Client: The target is a DUF3841 domain-containing protein from Gimesia: MQLWTIQTEGWLEDLQAKQVKYASYARVWHYFKPHYRWMARQMAERIGTDPTRCPTFAWFKYFGTKPRPDLRESGHFPRGTPGVRVELQVDPQQVLLSQFEMWHAVLNQTWLAENETQAKEFEALSEAGKLTRPIMEASWNRIFDLKAGDGRSWGKRSERAIQACLERVSIDQVRNVDHFIAR

The starting minibinder is: MLSEEELKKLKKVAKNISQFAKENGGQAGFYFELKKYLEKIIEKQEKGKKFTLLDKLIIKIAEKIEEDNF

The two are predicted to dock like this:
């Protein structure tokens, strides 16, 4: 399975020095940490990883018609920052795919609806005081259904991104490195 | 529809998110993609267009980033 990730040069240097790189919760924005832990538990349940490890994120399918992040676009990092685009070849059994767009419901700790009808149903539950954490978490499983969600709510399926979660990156998985200076 | 104050906050986040990404780690492309969504939302607001479910989620994340970091 081919994946792409944008990282700092320091990330690459650490991977090269240690041969294996684990992501760190210390580098995850505080507001996102519980949701990264939720993803780690999903990975443990679905692909047998260690639930205490912070997920590493990569792209399986990038936005629109692009297969990978475009280094000519501005905003990857502040202008002038050195960075790398890393191509990985990984065992599909060690990868958990999910919809990037729908991941934002998880990051907000809110219900995930596939369409406006479901959204209204969740809104009604919330107004009645019946929107519980288990109901909300059950809705998040939709992110792993790569066909879920209508185009009106989530954009055309062909234009949506598919993110990949890994327990770690090994140097042996690296197929190519493109160095760039952020524009 | 967003208020003038809310729109100003979103523009501030969109302008500064690449620095936020550098300082807070994670995948840089992830935060850059939030910037791309924010720019589209700002354009929708200026054109009087309706927000999707995704747009509303991106707005909420951006407001939290602004509240906690700016």
């Amino acid at each position: 399975m081919q994946l792409w990730t944008i990282q700092t040069e320091g990330w690459l240097e650490d991977l090269q020095a240690k041969q294996v790189k684990y992501a760190s919760y210390a580098r995850v924005w505080h507001y996102f940490k519980p949701h990264y832990r939720w993803m780690a538990r999903q990975m443990a349940e679905r692909i047998g990883t260690d639930p205490t490890r912070c997920p590493t994120f990569a792209w399986f399918k990038y936005f629109g018609t692009k297969p990978r992040p475009d280094l000519r676009e501005s905003g990857h990092f502040p202008r002038g920052t050195p960075g790398v685009r890393v191509e990985l070849q990984v065992d599909p059994q060690q990868v958990l795919l999910s919809q990037f767009e729908m991941w934002h419901a998880v990051l907000n700790q809110t219900w995930l609806a596939e369409n406006e009808t479901q959204a209204k149903e969740f809104e009604a539950l919330s107004e009645a005081g019946k929107l519980t954490r288990p109901i909300m978490e059950a809705s998040w499983n939709r992110i792993f259904d790569l066909k879920a969600g209508d185009g009106r709510s989530w954009g055309k399926r062909s234009e949506r991104a598919i993110q990949a979660c890994l327990e770690r990156v090994s140097i042996d998985q690296v197929r190519n490195v493109d160095h760039f200076i952020a524009r | 529809m967003l208020s003038e104050e809310e729109l100003k906050k979103l523009k501030k986040v969109a302008k500064n998110i690449s620095q936020f990404a550098k300082e807070n780690g994670g995948q840089a492309g992830f935060y850059f993609e939030l910037k791309k969504y924010l720019e589209k939302i700002i354009e929708k607001q200026e054109k009087g267009k309706k927000f999707t479910l995704l747009d509303k989620l991106i707005i909420k994340i951006a407001e939290k980033i602004e509240e906690d970091n700016f």

Consultant: All structures and binding outcomes here come from scored predictions of the complex, not from measurements.

Client: What does F32Y + I58T + I65M do to the binder?

Consultant: It is predicted to weaken binding. In helix 2, Y32 adds a hydrogen bond to target E73. In helix 3, M65 still meets target W29, but the smaller, polar T58 only grazes target H104, a possible cost.

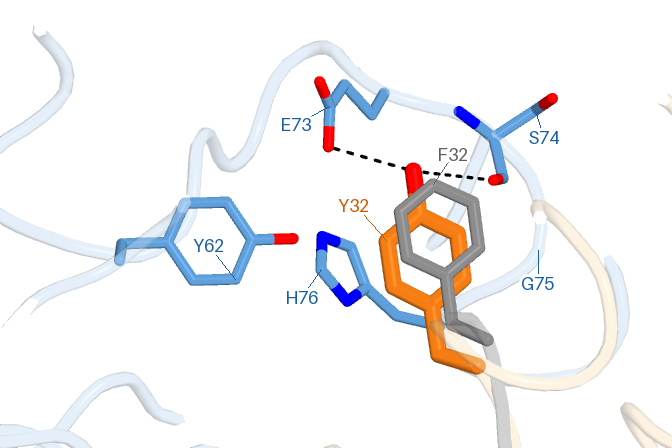
F32Y near target E73 and H76, with the old side chain gray, the new one orange and target residues blue. Here and below, any dashes link polar atoms that lie close in one sampled model; a bond that most other predictions lack is treated as absent in the text.

Client: And A28L + L57Q + I58M?

Consultant: The score is about level, so the starting design remains the incumbent. Q57 trades packing against target N108 and W154 for another hydrogen bond to N108, perhaps an even exchange. M58 keeps target H104, while L28 in helix 2 loses target F77.

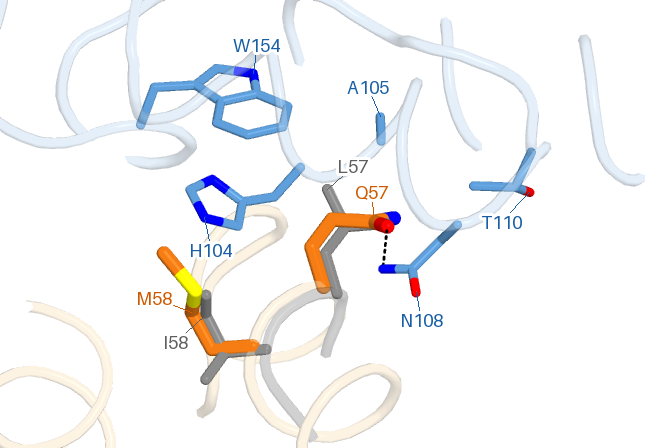
L57Q and I58M beside target H104, N108 and W154.

Client: How about F30W + E33I + L53E?

Consultant: That is a poorer predicted binder. In helix 2, W30 shifts from target W103 to W59, and I33 cannot keep the hydrogen bond to target Y62. In helix 3, E53 makes only glancing contact where leucine lay against target A119 and S153.

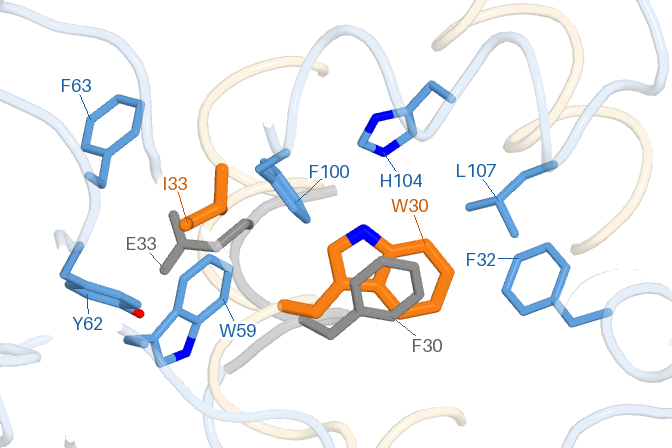
F30W and E33I among target W59, Y62 and F100.

Client: What about N24Y + F32K + L53Q?

Consultant: This mutant is predicted to boost binding and becomes the incumbent. In the loop after helix 1, Y24 lays its ring against target R27, V28 and W29, which asparagine scarcely reached. The positive K32 forms a salt bridge with target E73, and Q53 meets target A113. The ring and the charge pair both plausibly help, though neither is tested alone.

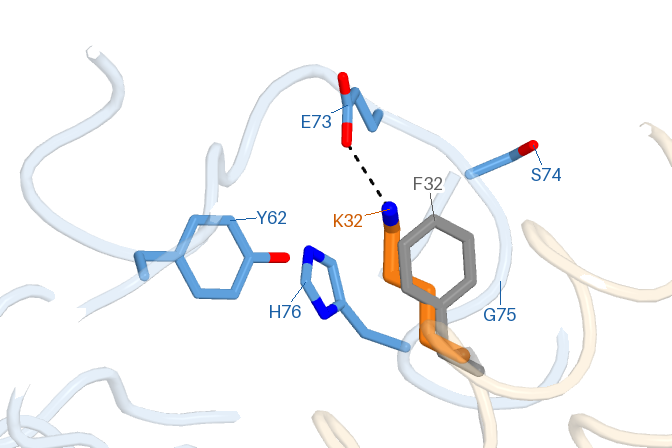
F32K beside target E73, G75 and H76.

Client: And K22L + G25P + Y37F on top of that?

Consultant: It is superior by the score, so these mutations carry forward too. L22 in helix 1 keeps target P78, and P25 rests on target R27, possibly stiffening the binder's loop. F37 in helix 2 loses a hydrogen bond to target E101 but stays against F63 and F100, suggesting that the ring matters more than the hydroxyl.

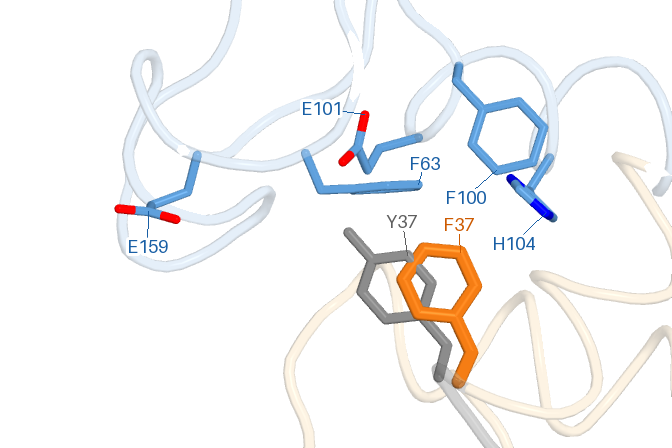
Y37F near target F63, F100 and E101.

Client: What happens with F30Q + I58V + D68P?

Consultant: Predicted binding hardly changes, and the incumbent stays. Q30 gives up packing on target F32 and L107 for hydrogen bonds to W103 and H104, which may compensate. V58 loosens from target H104, and P68 in helix 3 leaves target W29.

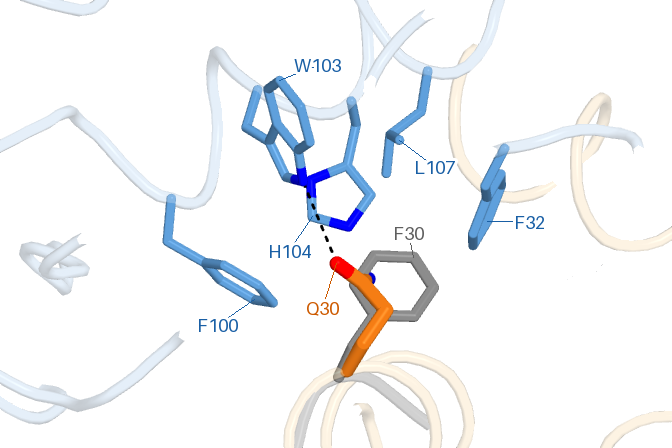
F30Q near target F100, W103 and H104.

Client: And E23A + Y24D + E33F?

Consultant: It is expected to be a weaker binder. A23, in helix 1, gains a backbone hydrogen bond to target R27, but the short D24 loses V28 and W29. F33 parts from target W59 and Y62, so a ring there does not simply extend the aromatic packing.

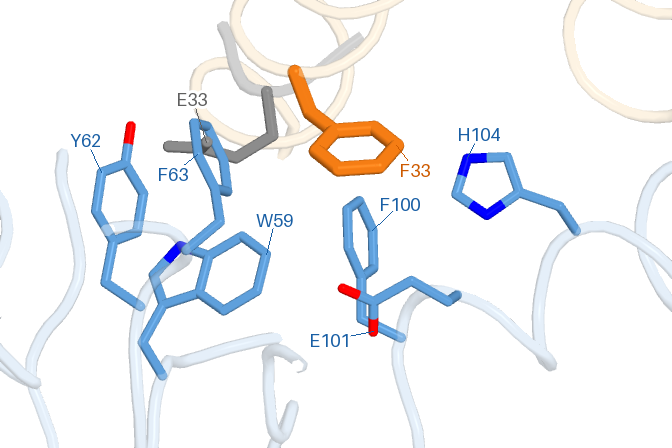
E33F among target W59, Y62, F63 and F100.

Client: How does F20L + Q27N + K32Q fare?

Consultant: It is inferior by the score. L20 in helix 1 no longer reaches target W29, and the shorter loop residue N27 loses hydrogen bonds to target R27 and Y36. Q32 hydrogen-bonds to target E73, but being neutral, it cannot replace the salt bridge.

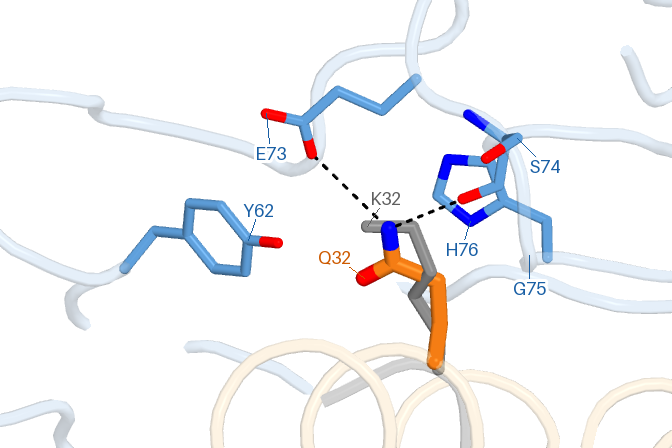
K32Q beside target E73 and S74.

Client: What of E23Q + Y24Q + F37I?

Consultant: These are predicted to diminish binding. Q23's backbone bonds to target R27, while Q24 keeps tyrosine's partners and adds a hydrogen bond to the backbone of target W29. I37 loses target F63 and only skims F100, making that missing ring a likely cause.

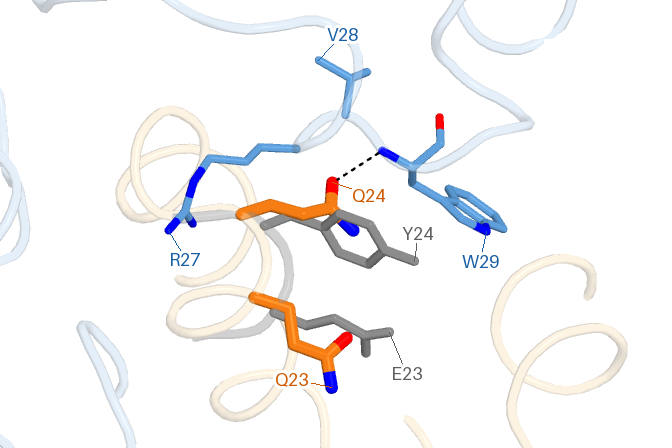
Y24Q and E23Q along target R27, V28 and W29.

Client: And E33A + L57V + K64R?

Consultant: The score is essentially unchanged, leaving the incumbent in place. A33 drops target W59 and Y62, V57 drops target N108 and W154, and R64 in helix 3 adds a hydrogen bond to target Y31. Either gains offset the losses or those contacts are dispensable, which cautions against blaming earlier setbacks on the Y62 bond.

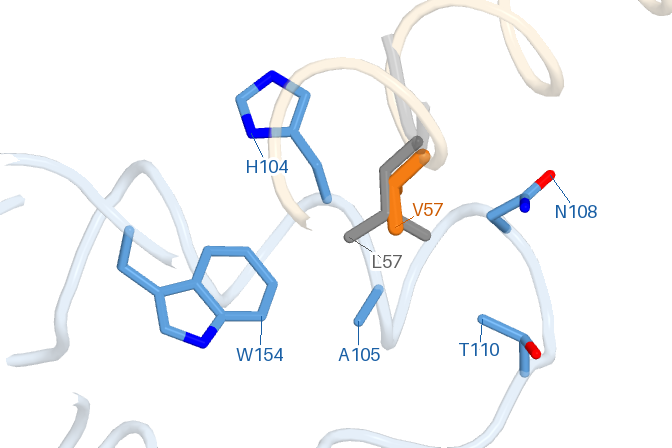
L57V near target H104, A105, N108 and W154.

Client: What does F37T + I58L + K64V give?

Consultant: A much poorer predicted binder. L58 keeps target H104 and V64 keeps target W29 and Y31, but T37 has no lasting contact. A small polar side chain probably leaves target F63 and F100 poorly covered.

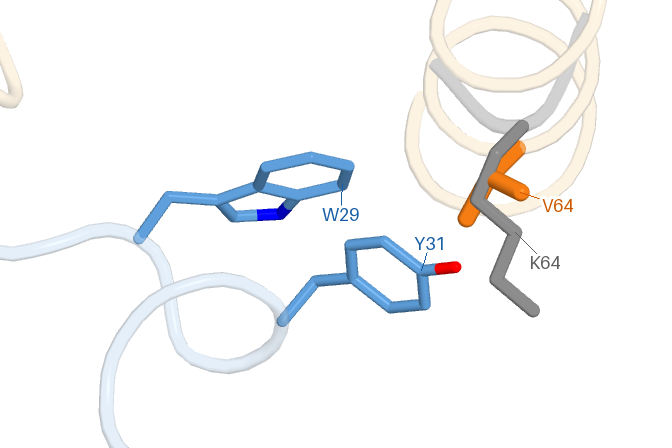
K64V beside target W29 and Y31.

Client: How about Y24S + L57F + K64L?

Consultant: This is predicted to weaken binding. F57 extends to target T110, but S24 exchanges tyrosine's broad packing for a hydrogen bond to the backbone of target R27. L64 loses target Y31 and only brushes W29. Thinner coverage of that tryptophan may outweigh the gain.

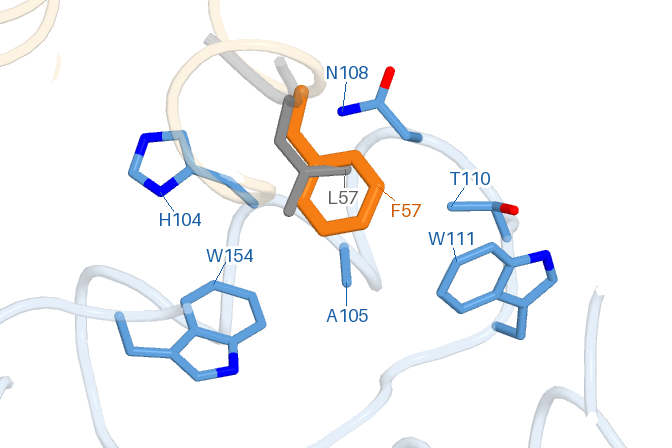
L57F among target H104, N108, T110 and W154.

Client: And F20N + L54K + K64R?

Consultant: That mutant is inferior by the score. R64 keeps its partners, but N20 loses target W29. K54 in helix 3 loses target H104 and the backbone hydrogen bond to S153, and it forms no salt bridge despite touching E101.

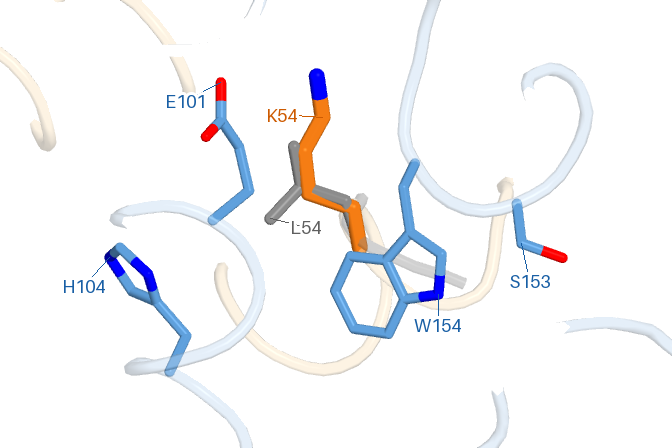
L54K near target E101, S153 and W154.

Client: What about Q27N + Q53I + K60R?

Consultant: Predicted binding is about the same, and the incumbent holds. N27 again loses its hydrogen bonds, and I53 loses one to target A113 while keeping S153 and W154. R60 in helix 3 now leans on target N108. Those polar bonds appear replaceable.

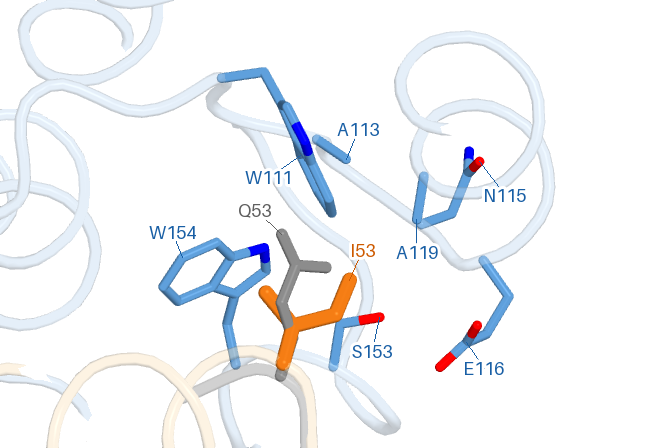
Q53I near target A113, S153 and W154.

Client: And K32Y + K36R + N69I?

Consultant: It is expected to be a weaker binder. Y32 hydrogen-bonds to target E73, but both it and R36 in helix 2 lose the salt bridges that the lysines made there, the likeliest cost. R36 also remains near the like-charged target K66. I69, ending helix 3, still hardly meets target W29.

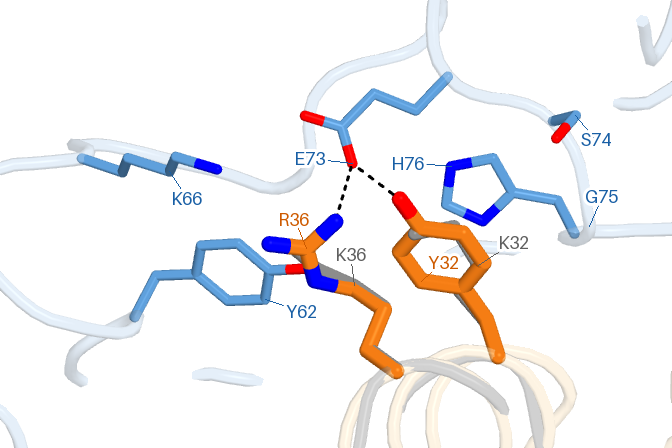
K32Y and K36R near target K66 and E73.

Client: What does K35V + I58L + I65Y do?

Consultant: It is predicted to diminish binding sharply. V35 in helix 2 loses target G75, while L58 and Y65 keep target H104 and W29. The contacts do not explain so large a drop. Both steep declines include I58L, which makes it suspect, but it is never isolated.

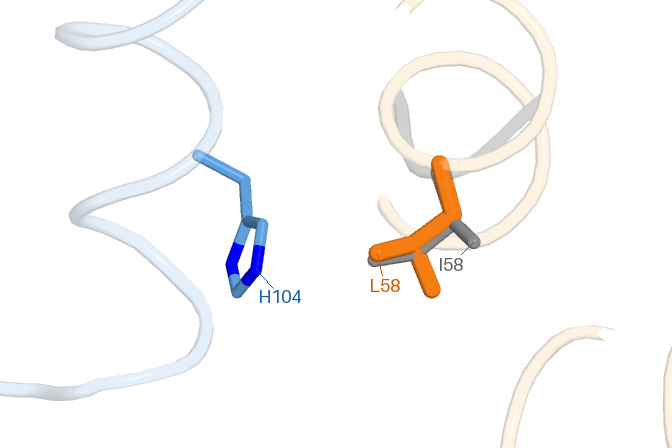
I58L beside target H104.

Client: Which design is best overall?

Consultant: The incumbent with N24Y + F32K + L53Q and K22L + G25P + Y37F, a far better predicted binder than the start, with a confidently modelled interface: MLSEEELKKLKKVAKNISQFALEYPGQAGFYKELKKFLEKIIEKQEKGKKFTQLDKLIIKIAEKIEEDNF

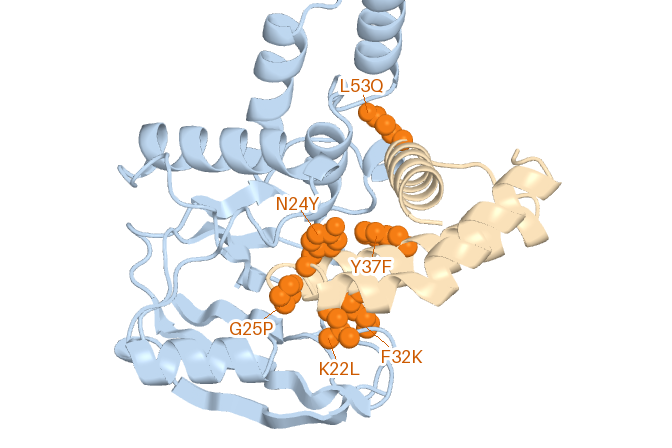
The final complex, with the target pale blue, the binder pale orange and side chains that differ from the start as orange spheres.

Client: What does this target want from a binder?

Consultant: The predictions favor rings at binder positions 20 and 24 against target W29, and at 37 against target F63 and F100. They favor lysines at 32 and 36 to pair with target E73. Along helix 3, nonpolar L54, L57, I58 and I61 cover target H104 and its neighbors, and a long side chain at 64 spans target W29 and Y31.

Binder positions 27, 30, 33, 53 and 57 tolerate some substitutions. Since mutations always come in groups, each preference is an inference, but the predictions argue against removing those rings, neutralizing 32, or putting lysine at 54 or leucine at 58. An extra hydrogen bond is no reliable substitute for ring packing or a charge pair.